Recognition of a Greasy, Strand-Rich Surface on Hfq by a Designed Minibinder

The RNA-binding protein Hfq, here from Roseobacteraceae, poses a mixed chemical problem. The site in question is built largely from strands, with a helix alongside. Much of it is hydrophobic: leucine, isoleucine, phenylalanine and proline side chains that a partner could cover with greasy groups of its own. Between them run stretches of backbone that can hydrogen-bond, and at one end lie acidic side chains. A binder must therefore cover the oily surface while still satisfying the polar groups around it. Hfq is well known as a bacterial RNA chaperone that assembles into a ring.

The target sequence, which may be one domain of the protein, was: MAAKNNTLQDGFLAALEGQAVPATVFLINGVKLQGHVVRHDLFSLALRRAGQTQLVLKSSISTIIPSGEFDL

The binder was a minibinder of 94 residues, and its starting sequence was: SHQTFSAAATQVLADDVSAFLQARRNGEDVDDAFDEQAKELSGASPDTLRSAKKLIEFFIDNGLFGPADNENGKKLTKFMKRIVKFLEKQLAKS

Computed backbone of the complex, before any changes:
């Protein structure tokens, strides 16, 4: 399903990616993932940690929170 | 147009989200999670409370607690709105 006009959500992810700020990705089941957002598209994002990259589905994500000071 | 959010504010947001998600994962009452977070926030500085309120409001206003079409996102948003109301009350005491 196409996202409703979520330009600010795209801007939020682009800001995380551009600032290379580490982030915590909270999944809806309570699992936490940590890393840097290195790529995102309509359905997913790529999270990099310790030289490994994992694909995370946006449908599984509750909240993405920078792990420190962050500019918007 | 640009806004900087402090590490203290991002930590408050992370703690609140974590408490909500852990309560739901463990089958616990989210009202208890709220009470615990309110207790922690009662000890926070006014600057931290102001910054956290702004950050949480930004997340609410932009639909960043998700997924939005999922009960988890809807319930988390309600929980975070309660946190914002608590923060407003704490800041009004000063």
């Amino acid at each position: 399903m196409a996202a409703k006009n979520n330009t600010l959500q795209d801007g939020f992810l682009a800001a995380l990616e551009g600032q290379a700020v580490p982030a915590t990705v909270f999944l809806i089941n309570g699992v936490k993932l940590q890393g840097h957002v290195v790529r995102h598209d309509l359905f997913s994002l790529a999270l990099r940690r310790a030289g490994q990259t994992q694909l995370v589905l946006k449908s599984s994500i509750s909240t993405i929170i920078p792990s420190g000071e962050f500019d918007l | 147009s640009h806004q900087t959010f402090s590490a203290a504010a991002t930590q408050v947001l992370a703690d609140d989200v974590s408490a909500f998600l852990q309560a739901r994962r463990n089958g616990e009452d989210v009202d208890d999670a709220f009470d615990e977070q309110a207790k922690e926030l009662s000890g926070a500085s006014p600057d931290t409370l102001r910054s956290a309120k702004k950050l949480i409001e930004f997340f609410i206003d932009n639909g960043l607690f998700g997924p939005a079409d999922n009960e988890n996102g809807k319930k988390l948003t309600k929980f975070m709105k309660r946190i914002v109301k608590f923060l407003e009350k704490q800041l009004a005491k000063s």

No laboratory measurement stands behind this account: the structures were computed, and each effect was called from how favorably a structure prediction model rated the interface.

In the starting model, the binder's first strand ran beside the target's last one. Binder residues Q3 and F5 formed backbone-to-backbone hydrogen bonds with target residues L72 and F70. Helix 1 of the binder laid L13, A14, V17, S18 and L21 over a greasy patch that included target F26 and I65. Helix 3 and the loop after it brought F58, F59, L64 and F65 to target L72, F12 and T63. Each round edited the parent sequence, meaning the best design so far, and a variant became the new parent only if it was predicted to be better.

Round 1. S1N + F5L + Q22R left the binder a weaker binder, by prediction. S1 sat in the leading loop and only grazed target L72, as did N1. In strand 1, L5 kept the backbone hydrogen bond with target F70, but its side chain rested on F70 instead of L72. In helix 1, the side chain of Q22 had hydrogen-bonded to the backbone of target G30, while R22 found no steady partner. Contacts from binder A7 and T10 to target G68 also disappeared. Leucine is greasy but lacks phenylalanine's flat ring, which may have mattered; the three edits cannot be separated.

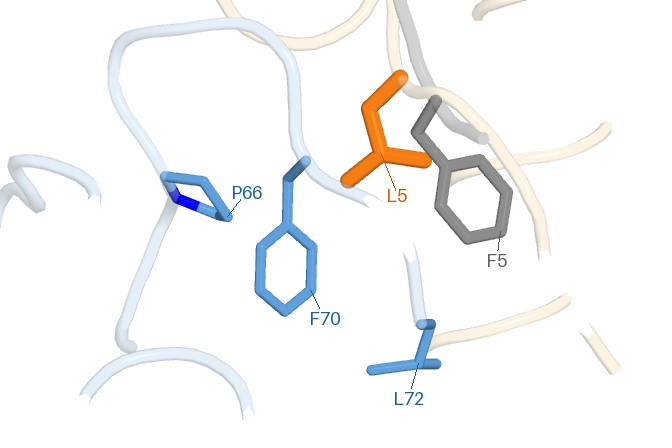
Close-up of F5L near target residues P66, F70 and L72, with the old side chain in gray, the new one in orange and the target's residues in blue. Only one of the repeated predictions is pictured each time, with dashes for its possible hydrogen bonds; the discussion ignores those that don't recur across predictions.

Round 2. Consider L21I + Q22E + N62H: together they were predicted to hurt binding to the target. L21, in helix 1, had covered target F26 and S62; I21 stayed on F26 but traded S62 for G30. Next to it, E22 lost the hydrogen bond that Q22 had made to the backbone of G30. In helix 3, H62 still lay against target L8, as N62 had. Contacts from binder F5 to L72, T10 to G68 and V17 to T63 were lost as well. Glutamate carries a negative charge where glutamine is neutral, a possible reason for the lost bond, though not proof that this edit caused the decline.

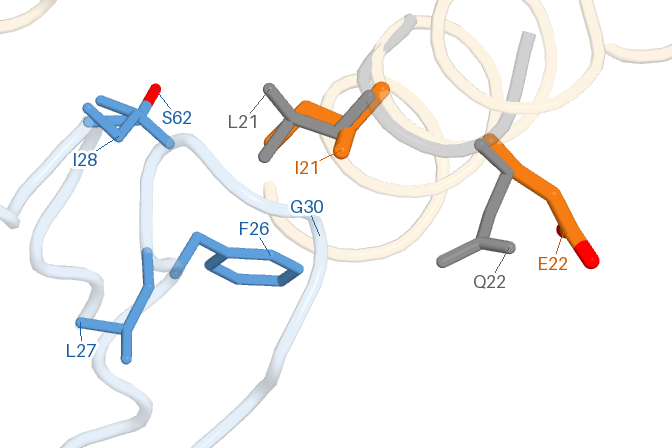
Close-up of L21I and Q22E near target residues F26, L27, I28, G30 and S62.

Round 3. In essence, Q3Y pushed predicted binding nowhere. Residue 3 lay in strand 1, where its backbone hydrogen-bonded with the backbone of target L72, and Y3 kept that bond. Elsewhere, binder F5 came off L72 and T10 lost its hydrogen bond to the backbone of G68, yet the rating held. The likely reason for the tolerance is that the main contact here belonged to the backbone, which the edit left in place. The parent sequence stayed as it was.

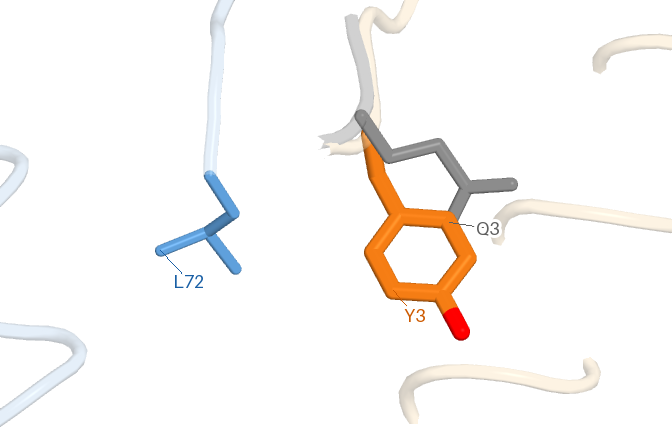
Close-up of Q3Y beside target residue L72.

Round 4. In the H2T + A14F + L76S variant, the predicted interaction with the target was preserved, at about the parent's level. T2, in the leading loop, settled against target L72, which H2 had only brushed. In helix 1, A14 had nestled against target F26 and I65; the much larger F14 kept F26, left I65 and reached T24 and K32. In helix 4, L76 had made slight contact with S62 and T63, and S76 kept only the touch on S62. Binder Q22 lost its hydrogen bond to G30, and P67 lost I28. The new aromatic surface may have offset such losses, but the grouping hides any opposing effects.

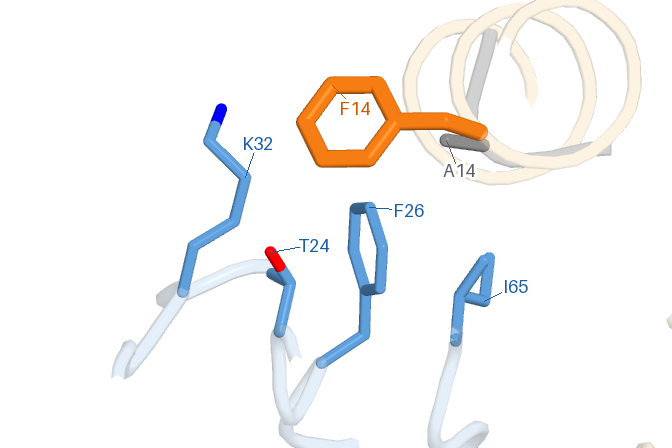
Close-up of A14F near target residues T24, F26, K32 and I65.

Round 5. The predicted interaction between the target and the A7R + A14W + F59W variant suffered badly. In the parent sequence, A7 and A14 were small helix 1 residues lying against target G68 and against F26 and I65, while F59 in helix 3 covered F12 and T63. The variant's placement on the target could not be modelled with confidence, so its new contacts cannot be read. All three edits added bulk, and crowding is a reasonable suspicion. Which edit did the harm is unknown.

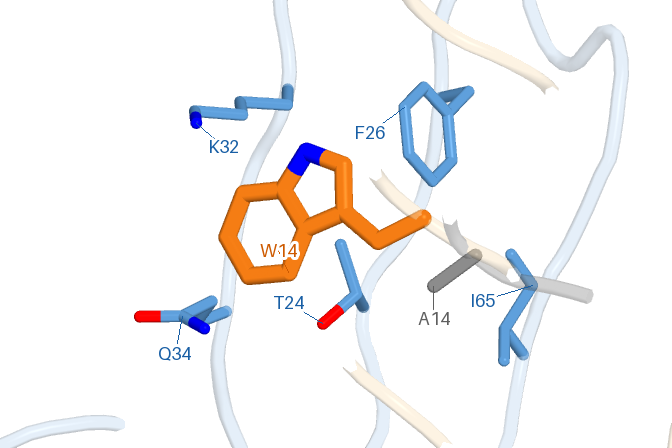
Close-up of A14W near target residues T24, F26, K32, Q34 and I65.

Round 6. Q3E left the binder an equally good binder, or nearly so, in the prediction. The edit returned to strand 1 and replaced a neutral side chain with a negatively charged one. The backbone hydrogen bond between residue 3 and target L72 persisted, and no other contact changed. As with tyrosine, the probable explanation is that the backbone, not the side chain, did the work here. The parent sequence was kept.

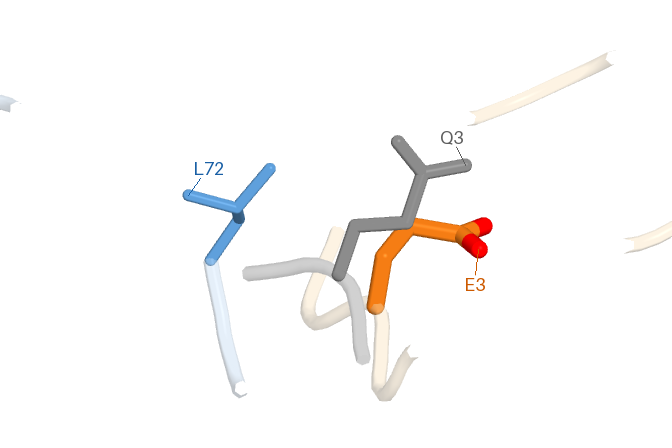
Close-up of Q3E beside target residue L72.

Round 7. Next came A14S + F58L + F59M, a trio predicted to hurt binding to the target severely. S14 held on to target I65 but gave up F26. In helix 3, L58 still covered L72 and added L8, so that contact did not shrink. F59, however, had rested firmly on F12 and T63, whereas M59 made only faint contact with T63 and I64. Binder L64 gained L8. Replacing an aromatic ring with a flexible chain at position 59 is a plausible source of the damage, but the other two edits may have contributed.

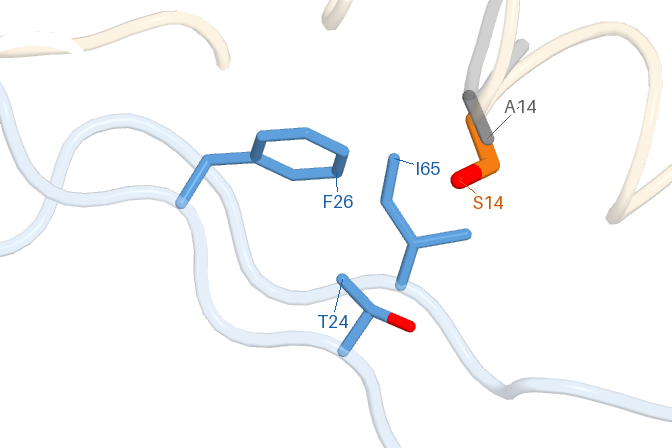
Close-up of A14S near target residues T24, F26 and I65.

Round 8. A14L, tried alone, pushed predicted binding neither up nor down to any clear degree. In helix 1, L14 kept both of A14's partners, target F26 and I65, and added T24. Around it the interface rearranged: binder R25 took up a hydrogen bond to the backbone of G30 as Q22 lost its own, and F59 gained I65 and P66. V17 let go of T63, and L21 of S62. The extra greasy surface was probably balanced by these losses. The parent sequence went on unchanged.

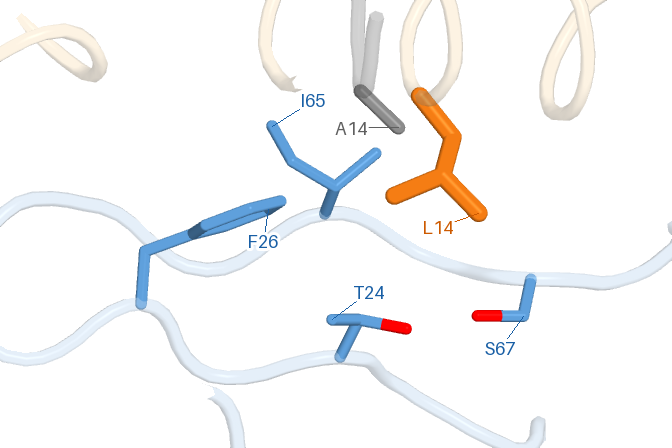
Close-up of A14L near target residues T24, F26, I65 and S67.

Round 9. In the L76M variant, the predicted interaction with the target was preserved. Position 76, in helix 4, lay at the margin of the interface, where both L76 and M76 made only light contact with target S62 and T63. Two changes appeared elsewhere: binder Q22 lost its hydrogen bond to G30, and P67 lost I28. One greasy side chain had replaced another of similar size at a lightly used position, which probably explains the small effect.

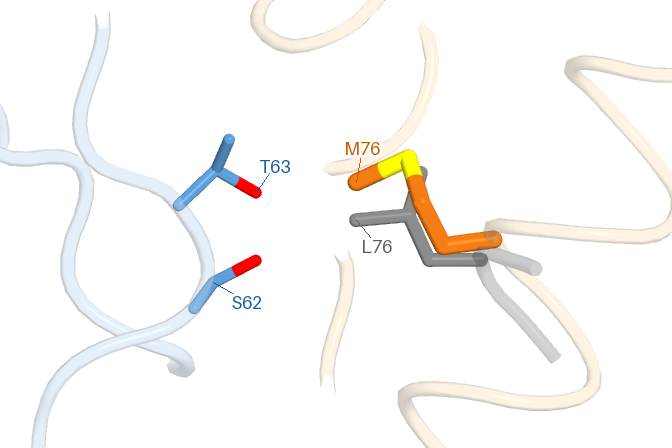
Close-up of L76M near target residues S62 and T63.

Round 10. The predicted interaction between the target and the Q3F + F5V + T10D variant suffered. Several contacts actually grew. In strand 1, F3 kept its backbone bond with target L72 and also laid its ring there; V5 kept its backbone bond with F70 and touched both F70 and L72. In helix 1, D10 retained the hydrogen bond to the backbone of G68 and added contact with P66. Against this, binder T4 lost E69, A7 lost G68 and P67 lost I28. D10 did bring a negative charge to a region containing acidic E69, but the contacts do not settle the cause.

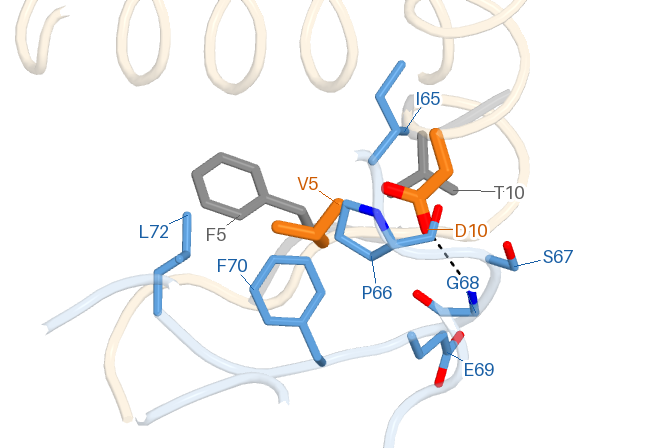
Close-up of T10D and F5V near target residues I65, P66, S67, G68, E69, F70 and L72.

Round 11. F5E + A14P + F65V left the binder a far weaker binder, according to the model. F5 had combined a backbone bond to target F70 with a ring resting on L72; A14 had sat against F26 and I65; F65, in the loop after helix 3, had covered T63. No trustworthy placement emerged for the variant, so its contacts cannot be compared. E5 puts charge where a greasy ring had been, and P14 puts a helix-disrupting residue into helix 1. Either could be responsible, and so could the loss of the ring at position 65.

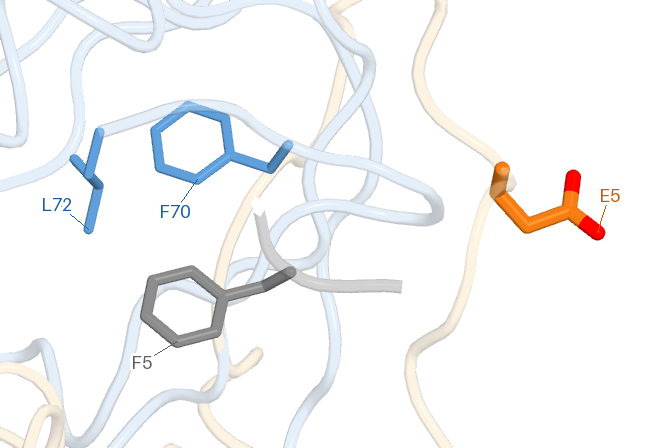
Close-up of F5E near target residues F70 and L72, with the variant laid onto the earlier design's pose.

Round 12. F59P, a single edit, was predicted to hurt binding to the target severely. F59 stood in helix 3 with its ring against target F12 and T63. With P59 the model no longer gave a reliable placement of the binder on the target. Proline removes the aromatic ring and tends to disrupt helices, so one or both effects probably account for the result. Because nothing else changed, the predicted loss belongs to this edit.

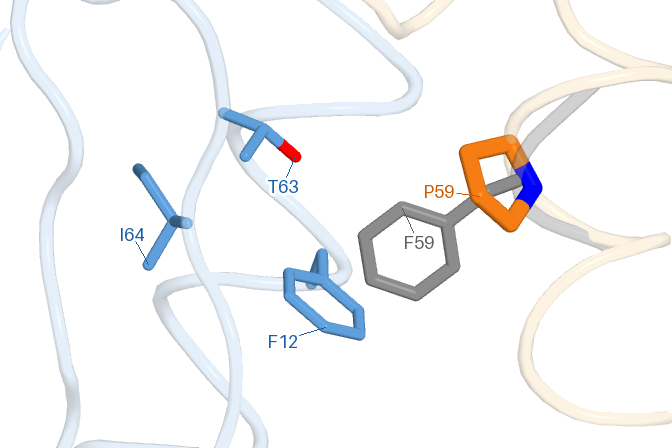
Close-up of F59P near target residues F12, T63 and I64.

Round 13. F59Y, also tried alone, pushed predicted binding upward. Y59 stayed on target F12 and T63, and its side chain gained a hydrogen bond to the backbone of I64. Two helix 1 contacts were lost: A14 with I65, and S18 with F26. Tyrosine keeps phenylalanine's ring and adds a polar hydroxyl, which suits a spot where greasy surface meets exposed backbone; that is the likely reason for the gain. The edit was carried forward, and this variant became the parent sequence.

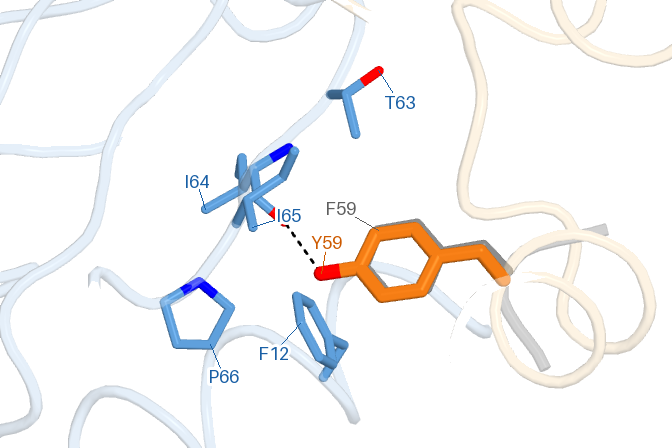
Close-up of F59Y near target residues F12, T63, I64, I65 and P66.

Round 14. In the Q3I + T10N + L64M variant, the predicted interaction with the target was strengthened again. I3 kept the backbone bond with target L72 and added side-chain contact there. In helix 1, T10 had rested on F70 in the parent sequence; the side chain of N10 instead hydrogen-bonded to the backbone of P66 and G68. M64, in the loop after helix 3, stayed on F12 but left Q9. Binder F5 moved from L72 to F12 and P66, and S18 regained F26, while T4 lost E69 and A7 lost G68. The new polar and greasy contacts may both have helped, but the gain belongs to the set. All three edits were carried forward.

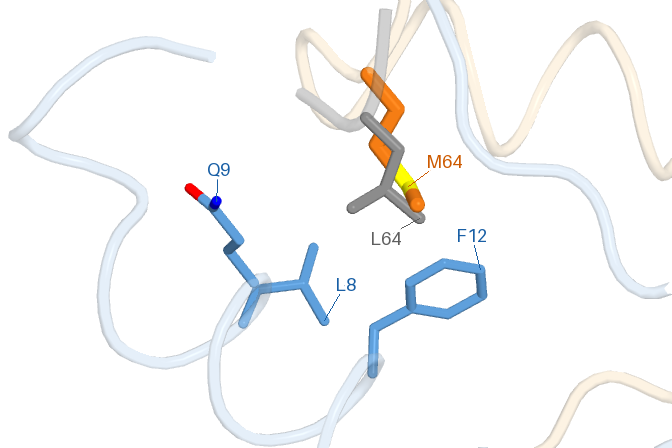
Close-up of L64M near target residues L8, Q9 and F12.

Round 15. The predicted interaction between the target and the S1Y + S18F + Y59I variant suffered badly. Y1 gained contact with target L8 and L72, and F18 still lay on F26. H2 added a backbone bond with L72, N10 touched I65 and L21 reached I28. Yet I59 had no steady contact at all, where Y59 had covered T63 and hydrogen-bonded to the backbone of I64. Isoleucine has neither a ring nor a polar group, so its loss of both contacts is understandable and may explain much of the drop, though three edits came together.

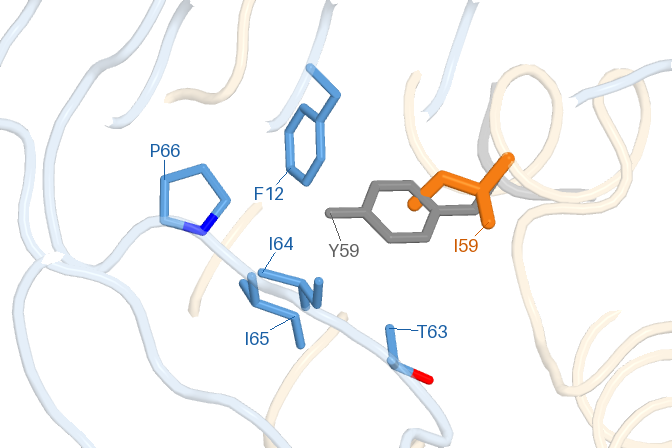
Close-up of Y59I near target residues F12, T63, I64, I65 and P66.

Round 16. F5V + G66S + N70I left the binder a far weaker binder in the model's estimate. V5 kept the backbone bond and side-chain contact with target F70, but lost F12 and P66. S66, in the loop after helix 3, held its backbone bond with S62 and added a side-chain hydrogen bond to it. Position 70 had no steady contact before or after. N10 gained I65, L21 gained G30 and A68 gained S59, while P67 lost I28. Valine is smaller than phenylalanine and probably covers less of the greasy surface, but that alone may not account for so large a fall.

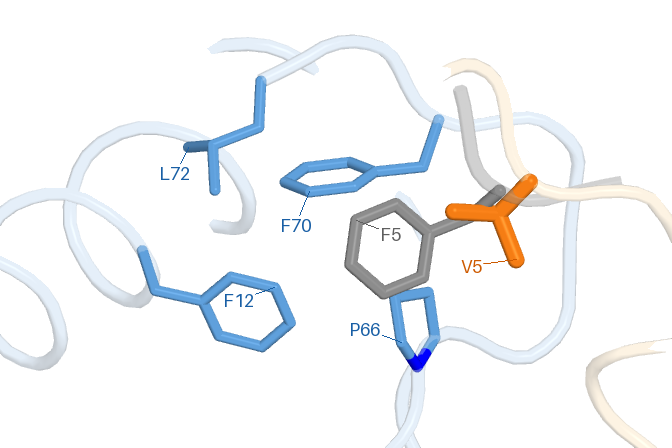
Close-up of F5V near target residues F12, P66, F70 and L72.

Round 17. Now take F5I + A68Y + L76N, which was predicted to hurt binding to the target severely. I5 kept its backbone bond with F70 and touched F70 and L72, but no longer reached F12 or P66. A68, in a loop, had only brushed target M1 and A2, and Y68 held nothing steadily. N76, in helix 4, gained a hydrogen bond to S62. N10 added I65 and P66, while I3 came off L72. The missing ring at position 5 is again a candidate cause, not an isolated one.

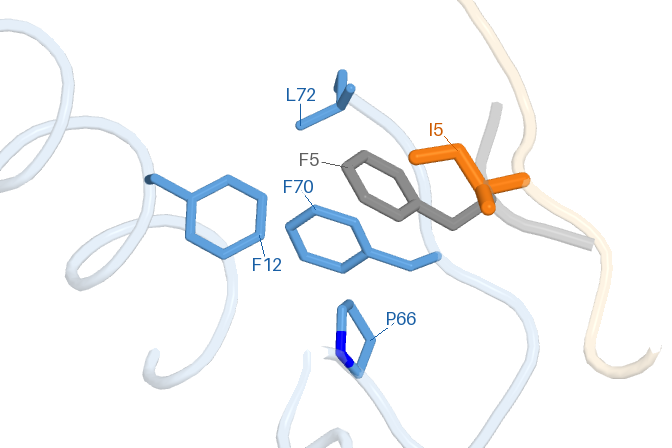
Close-up of F5I near target residues F12, P66, F70 and L72.

Round 18. H2N + F5A + Q22L pushed predicted binding downward. A5 kept only the backbone bond with target F70; the side-chain contacts with F12, P66 and F70 were gone. H2 had rested on D71, but N2 merely skimmed L72. L22 lost the hydrogen bond to the backbone of G30 and just grazed that residue. N10 gained I65. Alanine's small side chain leaves little to cover a greasy surface, a likely contributor, though the other two edits also gave up contacts.

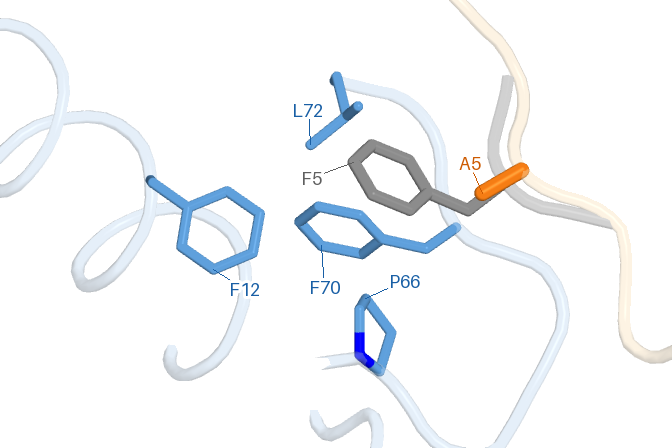
Close-up of F5A near target residues F12, P66, F70 and L72.

The best design was therefore the one from round 14, which carried Q3I, T10N, F59Y and L64M and was predicted to bind far better than the start. Its sequence was: SHITFSAAANQVLADDVSAFLQARRNGEDVDDAFDEQAKELSGASPDTLRSAKKLIEFYIDNGMFGPADNENGKKLTKFMKRIVKFLEKQLAKS

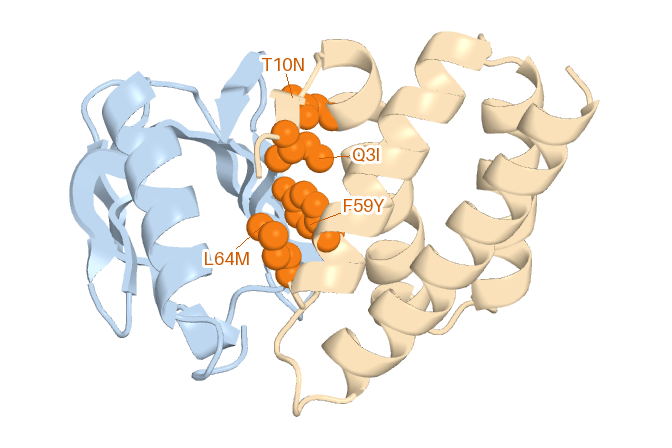
The whole final complex, with the target in pale blue, the binder in pale orange and the side chains that differ from the start shown as orange spheres.

What this target wants from a binder, as far as the predictions go, is aromatic and greasy cover combined with hydrogen bonds to its exposed backbone. Position 59 gave the clearest lesson. The predictions favored tyrosine, which lay on target T63 and bonded to the backbone of I64; proline alone was severely damaging, and tryptophan, methionine and isoleucine appeared only in sets that fared very badly.

At position 5 the predictions favored keeping phenylalanine, whose ring met target F12, P66 and F70. Every set that replaced it lost ground, whether with leucine, valine, isoleucine, alanine or glutamate, even though the backbone bond survived wherever it could be read. No replacement was tested alone, so the ring's own share remains uncertain.

Position 3 was forgiving: its backbone bond with L72 mattered more visibly than its side chain, and isoleucine belonged to a successful set. Asparagine at position 10, bonding to the backbone of P66 and G68, and methionine at position 64, lying on F12, shared in that same gain. Position 14 tolerated leucine alone and phenylalanine in a set, whereas the sets containing tryptophan, serine or proline fell sharply.

Glutamine at position 22 is a reasonable choice for reaching the backbone of G30, but its bond also vanished in variants that held their rating, so it does not seem decisive. Position 76 offered little leverage. Overall, the predictions favored keeping the rings at positions 5 and 59, adding polar groups where they can reach the target's backbone, and avoiding proline within the helices.